The site on this target, a DUF3293 domain-containing protein from Actinomycetospora, posed a problem of mixed chemistry. Apolar side chains on its strands and prolines in an adjoining loop lay close to arginines, an aspartate and exposed backbone groups. A helical binder had to cover the apolar surface while accommodating the charges and hydrogen-bonding groups around it.

Target sequence: MPDPSGPPPRDERLAGYRRAQVVFTRPDGGRLTVRPAARPGPYPCGASPVHVLTAHNPGPERPGDAENRRRQRALEADLAAAGLTVVRAVASAPDGTHAEESAAVVGWDDAAALALARRHGQDALFRWSAEAWEVVPCDGGPPLRSGWTVERG

Starting minibinder, 70 residues: SIVEKLMKKARRLIEKVKREGYVTKKDKENAVSLKIFLTAEMFKAKKKGNKKIEKQIDELLEELEKILKA

Predicted complex (target, then binder):
């Protein structure tokens, strides 16, 4: 039997990613929410994929807010060093709980995005394209694909 | 309205880039963000049959793409 006092197993953590929403944010307070769904929705970036990464809560770890912010700044520094265009995002449960500050990047190589997510201890990243919304496991497991909806607010 | 505010912000970015003659990293970040948000509004305009808003957004998305690729 699993130990209920320990961190959730890997597959359970990945299941959380499958249910998650991603909210893109603007400095002026604008919000746009992407959620998994049965059918594809609008896609803004043509042939270029979007990768959504976080440095929060690596693997089974749940550090405090200050440490998660430091980890996220380190991730953002890595993205800046790579010359990438970054859009702010927040990944969370559908009800907004378990929110993790995230960074979305456009037009980046899939292998490079996965390598960075692995360096920051993450179980998976999100990949968004004209074809699919995907949870991509960092350990090489198959992507979990769906359509998506886009909602303002 | 929200769509009018987003379109105004996009026009201001496009005008800034034309005036300055170069594109900064912050300009590219703003362009990607505006493309994402305006695409959602274009989808809504298409569903409502608002062809004027749809055309205006489409023109802005084309200009924002040039900024992103500069």
């Amino acid at each position: 039997m699993p130990d209920p006092s320990g961190p959730p197993p890997r597959d359970e953590r990945l299941a959380g990613y499958r249910r998650a929403q991603v909210v893109f944010t603007r400095p002026d307070g604008g919000r746009l929410t992407v959620r998994p769904a049965a059918r594809p929705g609008p896609y803004p970036c043509g042939a270029s994929p979007v990768h959504v990464l976080t440095a929060h809560n690596p693997g089974p770890e749940r550090p405090g807010d200050a440490e998660n912010r430091r980890r996220q700044r380190a991730l953002e520094a890595d993205l800046a060093a790579a010359g990438l265009t970054v859009v702010r995002a927040v990944a969370s449960a559908p009800d907004g709980t378990h929110a993790e500050e995230s960074a979305a990047v456009v037009g980046w190589d899939d292998a490079a995005a996965l390598a960075l997510a692995r360096r920051h201890g993450q179980d998976a990243l999100f990949r968004w394209s004209a074809e699919a919304w995907e949870v991509v496991p960092c350990d090489g497991g198959p992507p979990l694909r769906s359509g998506w909806t886009v909602e303002r607010g | 309205s929200i769509v009018e505010k987003l379109m105004k912000k996009a026009r201001r970015l496009i005008e800034k880039v034309k005036r300055e003659g170069y594109v900064t990293k912050k300009d590219k970040e703003n362009a990607v963000s505006l493309k994402i948000f305006l695409t959602a509004e274009m989808f809504k305009a298409k569903k409502k049959g608002n062809k004027k808003i749809e055309k205006q957004i489409d023109e802005l998305l084309e200009e924002l793409e040039k900024i992103l690729k500069a």

All structures and binding outcomes here were computational predictions, and none was measured experimentally. In the starting model, binder helix 2 supplied most of the interface, with V32, I36 and F37 lying against the target's strands, while helix 1 added a few peripheral contacts. Each round made one swap in the binder and compared the variant with the incumbent, the best design up to that point.

## Round 1: K25R

With K25R, in helix 2, computed binding went up sharply, and the variant became the incumbent. The lysine had only grazed target A80, G83 and L84, whereas the arginine packed against A80, in a target helix. Its longer reach and broad guanidinium group may have allowed the closer fit. Elsewhere, binder E29 gained contact with target V86, and binder N30 lost its hydrogen bond to target R26.

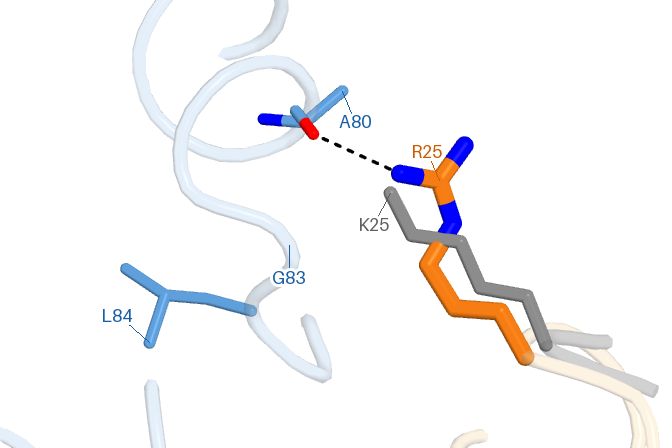
K25R beside target A80, G83 and L84, with the old side chain in gray, the new one in orange and target residues in blue. Dashes in these pictures mark polar contacts in a single prediction; the text counts only contacts that most of the models share.

## Round 2: K9Y

The helix 1 swap K9Y was predicted to be strongly deleterious and was not kept. The lysine had formed a salt bridge with target D28, while the tyrosine made only glancing contact with target R26 and D28. A neutral aromatic ring apparently offered little to this charged patch, neither pairing with a charge nor packing closely.

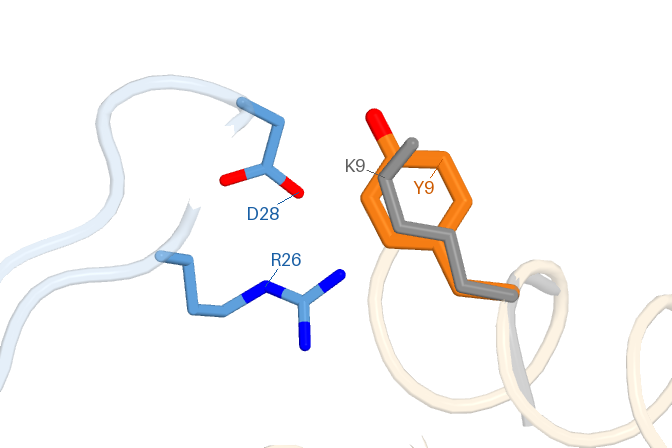
K9Y with target R26 and D28.

## Round 3: E29F

E29F, in helix 2, sent computed binding far down, and the incumbent stood. The glutamate had rested against target T85 and V86 and hydrogen-bonded to the V86 backbone. Phenylalanine cannot make that bond, which may have contributed, but the variant could not be placed reliably on the target, so its contacts were unknown.

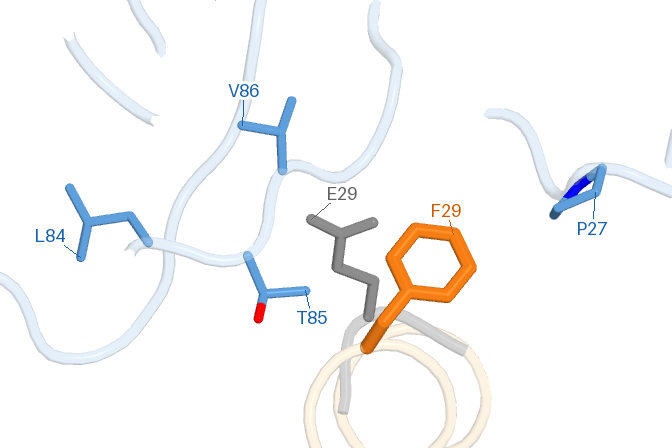
E29F near target P27, L84, T85 and V86.

## Round 4: E29T

E29T was expected to hurt considerably, so the glutamate stayed. Threonine merely brushed target T85, V86 and V87, retaining neither the close packing nor the backbone hydrogen bond. Although its hydroxyl can form hydrogen bonds, the side chain was probably too short to span the gap to this strand.

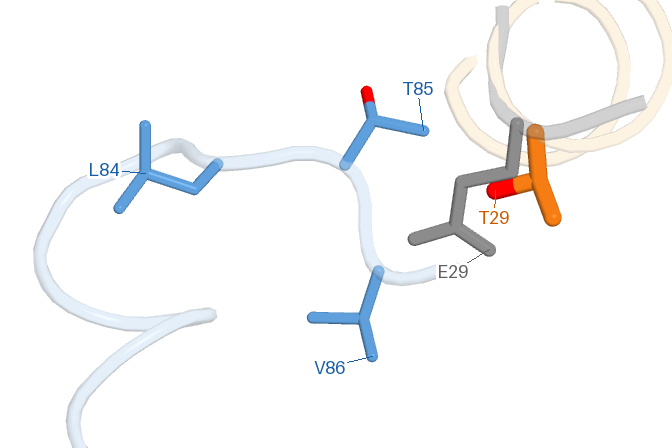
E29T alongside target L84, T85 and V86.

## Round 5: K35M

K35M, in helix 2, was predicted to be beneficial and joined K25R in the incumbent. The lysine had donated a hydrogen bond to the backbone of target P44, a loop residue, and the methionine packed against that proline instead. A flexible apolar chain plausibly suited the proline ring better, since it could lie there without the cost of stripping water from a charge.

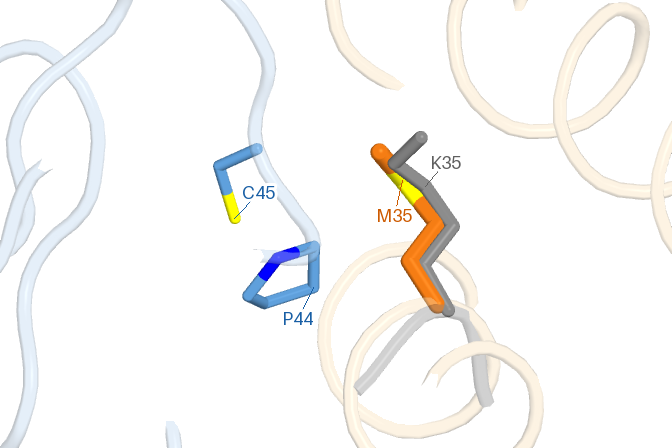
K35M next to target P44 and C45.

## Round 6: R12E

R12E, in helix 1, left computed binding essentially unchanged and was not adopted. Neither side chain held a steady contact with the target, which probably explained why a charge reversal was tolerated. The salt bridge between binder K9 and target D28 disappeared in this variant, suggesting that its loss alone did not account for the result of K9Y.

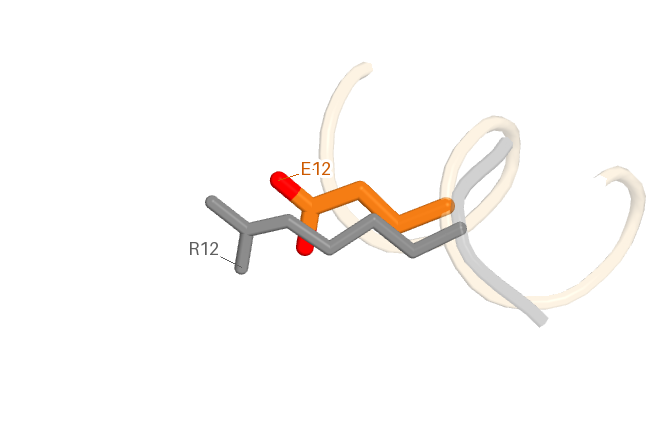
R12E, with no target residue near enough to be drawn.

## Round 7: M35Y

After M35Y, computed binding went down steeply, and the methionine was retained. Its packing against target P44 gave way to a model with no dependable binding arrangement. The rigid, bulky ring may have fitted poorly beside a loop that had accommodated the flexible chains of lysine and methionine.

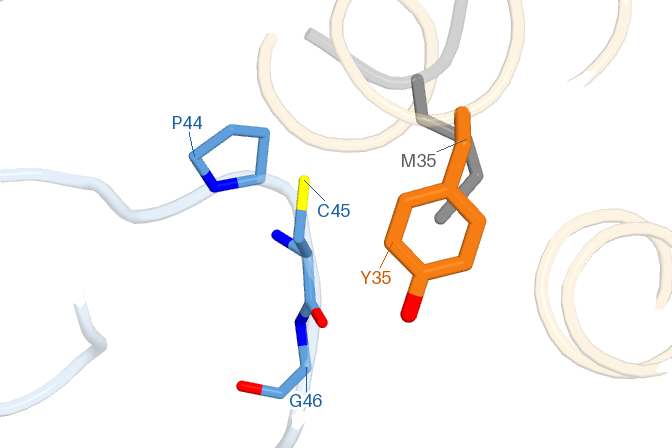
M35Y with target P44, C45 and G46.

## Round 8: V32K

V32K, in helix 2, was predicted to be highly deleterious and was discarded. The valine had sat against target T85, V87 and V106, a largely apolar strand surface. The variant's position on the target was uncertain, but a likely difficulty was burying a long, charged side chain where a compact hydrophobic one had fitted.

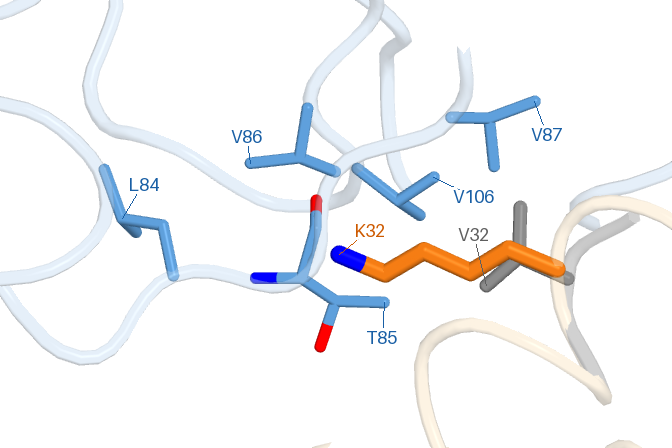
V32K laid onto the earlier design's pose, with target L84, T85, V86, V87 and V106.

## Round 9: E29I

The swap E29I was expected to hurt greatly, leaving the incumbent in place. In that incumbent's model the glutamate packed against target T85 and V86, although the backbone hydrogen bond was not seen. Isoleucine yielded no trustworthy placement from which to read contacts. The outcome suggested that a branched apolar group could not stand in for glutamate's reach and polar tip.

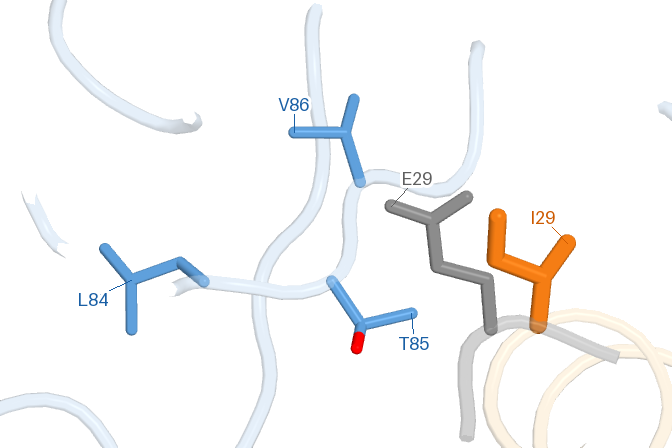
E29I beside target L84, T85 and V86.

## Round 10: K9D

With K9D, computed binding went up, and the swap was carried forward with K25R and K35M. The lysine had paired with target D28 but also lay near the like charge of target R26. Aspartate formed a salt bridge with that arginine, plausibly turning a repulsion into an attraction. Hydrogen bonds also returned from binder E29 to the target V86 backbone and from binder N30 to target R26, and these may have shared in the gain.

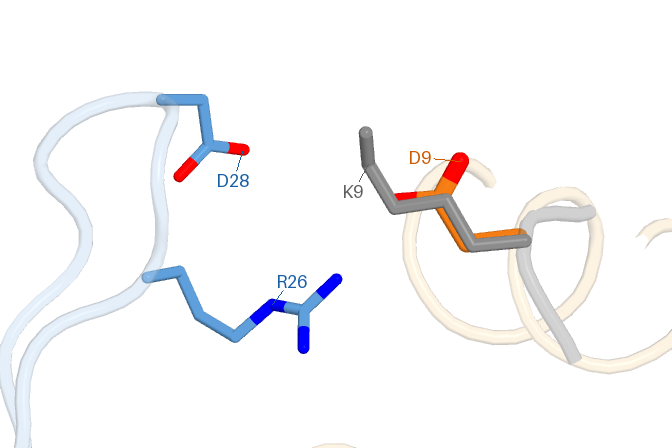
K9D near target R26 and D28.

## Round 11: T39Y

T39Y, in helix 2, was predicted to be severely deleterious and was set aside. The threonine had fitted against the target loop at P42, Y43 and P44. No reliable complex emerged with tyrosine, so the cause remained open, though a large ring could have crowded a loop already close to the helix.

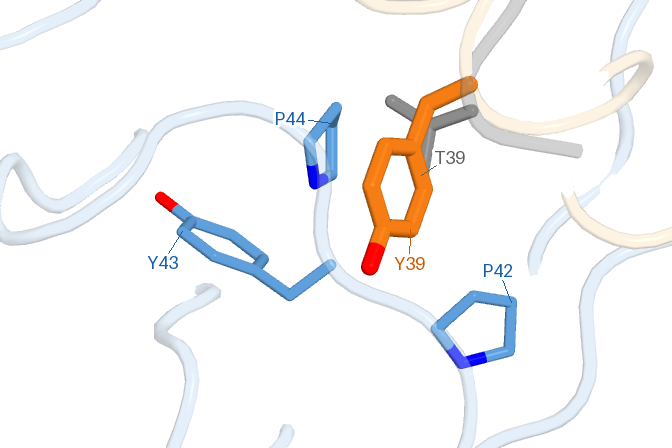
T39Y with target P42, Y43 and P44.

## Round 12: I36L

I36L, in helix 2, brought computed binding down, and the isoleucine was kept. Leucine preserved the packing against target F24 and P44 and also reached target W128. Elsewhere, binder L6 and E41 gained packing against target R26 and R152, respectively, but binder N30 lost its hydrogen bond to target R26 and binder A40 lost contact with target L32. The altered branching may have shifted how the helix sat, at a cost the added contacts did not repay.

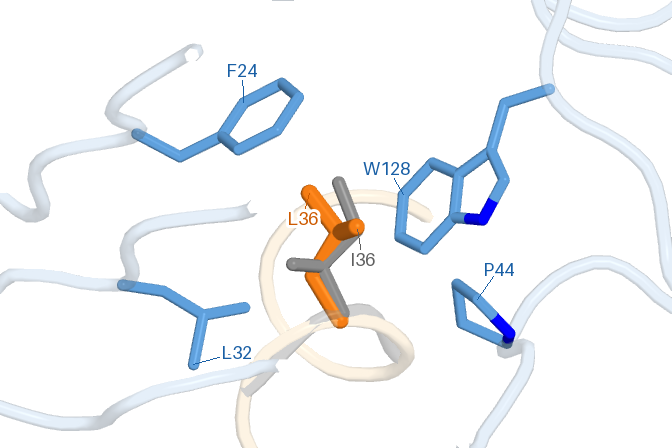
I36L among target F24, L32, P44 and W128.

## Round 13: E29W

For E29W, computed binding went down by a wide margin, and the incumbent was unchanged. The glutamate had packed against target T85 and V86 and bonded to the V86 backbone, whereas the tryptophan variant could not be positioned with confidence. Together with the phenylalanine, threonine and isoleucine results, this pointed to a preference for a slender, fairly long hydrogen-bond acceptor.

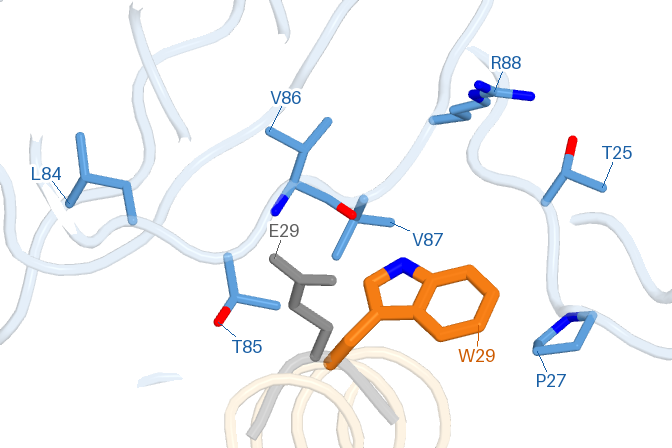
E29W with target T25, P27 and L84 through R88.

## Round 14: D9E

D9E was predicted to be neutral, and the aspartate remained. Glutamate kept the salt bridge to target R26, but its longer chain came near the like charge of target D28, and binder N30 lost its hydrogen bond to target R26. Pairing with the arginine seemed to matter more than the exact length of the acid.

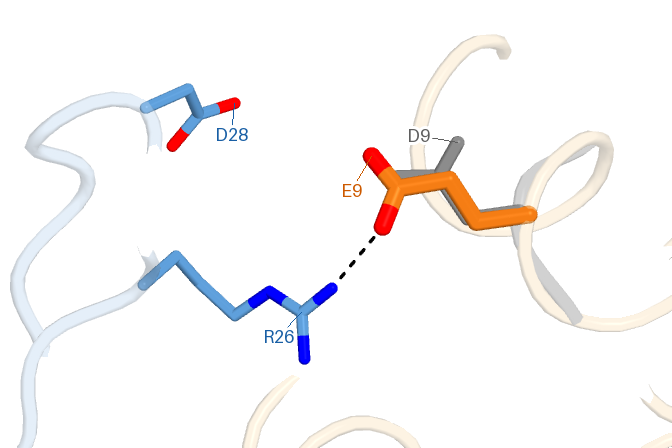
D9E alongside target R26 and D28.

## Round 15: I36F

I36F was expected to hurt badly and was not taken forward. Where isoleucine had packed against target F24 and P44, phenylalanine also contacted target L32, C45, V87, V106 and W128, but the binder sat in a different pose. The ring probably could not fit the original arrangement, so its wider contacts reflected a rearranged interface with weaker predicted binding.

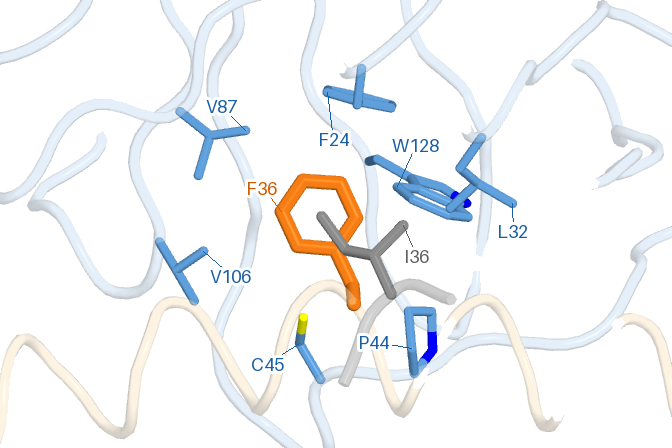
I36F among target F24, L32, P44, C45, V87, V106 and W128.

## Round 16: I2A

With I2A, in helix 1, computed binding stayed about level, and the incumbent was retained. The isoleucine had packed against target R152, which alanine scarcely reached. Meanwhile binder L6 gained contact with target R26, and binder F37 with target R152. Either these compensated, or the original contact had contributed little.

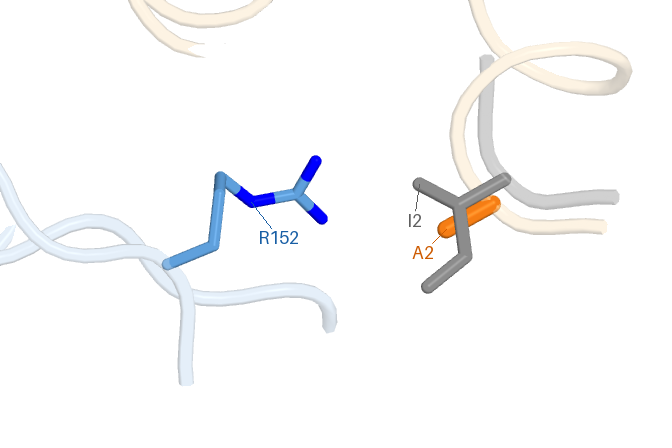
I2A next to target R152.

## Round 17: K28Y

K28Y, in helix 2, was predicted to be strongly deleterious and was rejected. The lysine had only skimmed target T85, and the tyrosine variant had no well-defined placement. The contacts did not explain so large an effect.

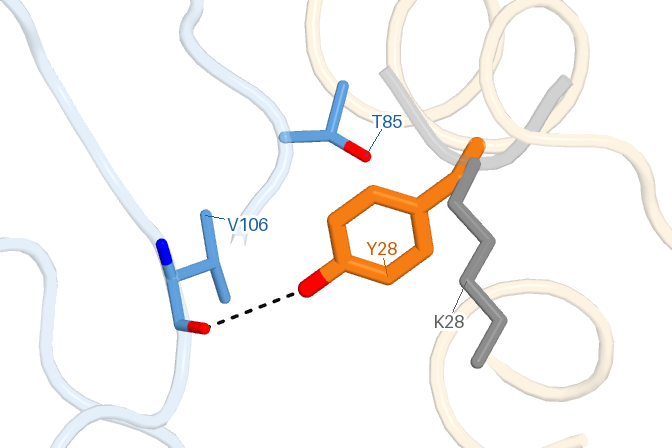
K28Y with target T85 and V106.

## The final design and the target's preferences

The best design of the series was K9D+K25R+K35M. Its computed binding was far above that of the starting design, and its interface was predicted with confidence.

Final sequence: SIVEKLMKDARRLIEKVKREGYVTRKDKENAVSLMIFLTAEMFKAKKKGNKKIEKQIDELLEELEKILKA

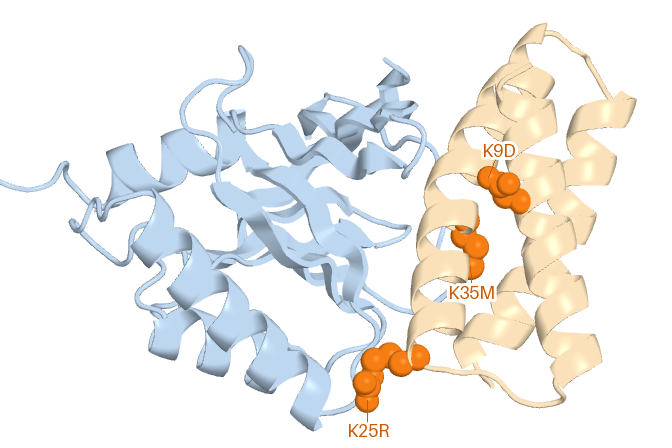
The whole final complex, with the target in pale blue, the binder in pale orange and the side chains changed by K9D+K25R+K35M as orange spheres.

The predictions favored a closely fitted, largely apolar face on binder helix 2. V32 lay against target V87 and V106, I36 against target F24 and P44, a flexible M35 against target P44, and a small T39 against the target loop from P42 to P44. Binder F37 covered target F24 to R26 and G30 to L32, although it was never varied and its importance was inferred from contacts alone.

Around that face, the predictions favored specific polar partners. These were an acid of either length at binder position 9 for target R26, glutamate at position 29 for the target V86 backbone, and arginine at position 25, which hydrogen-bonded to the target A80 backbone in the final model. Binder positions 2 and 12 tolerated the single swap tried at each. The models disfavored every replacement tried for binder E29, lysine at position 32, leucine or phenylalanine in place of I36, and tyrosine at positions 9, 28, 35 and 39. Overall, predicted binding at this site benefited from matched charge and shape, and suffered wherever an aromatic ring was added.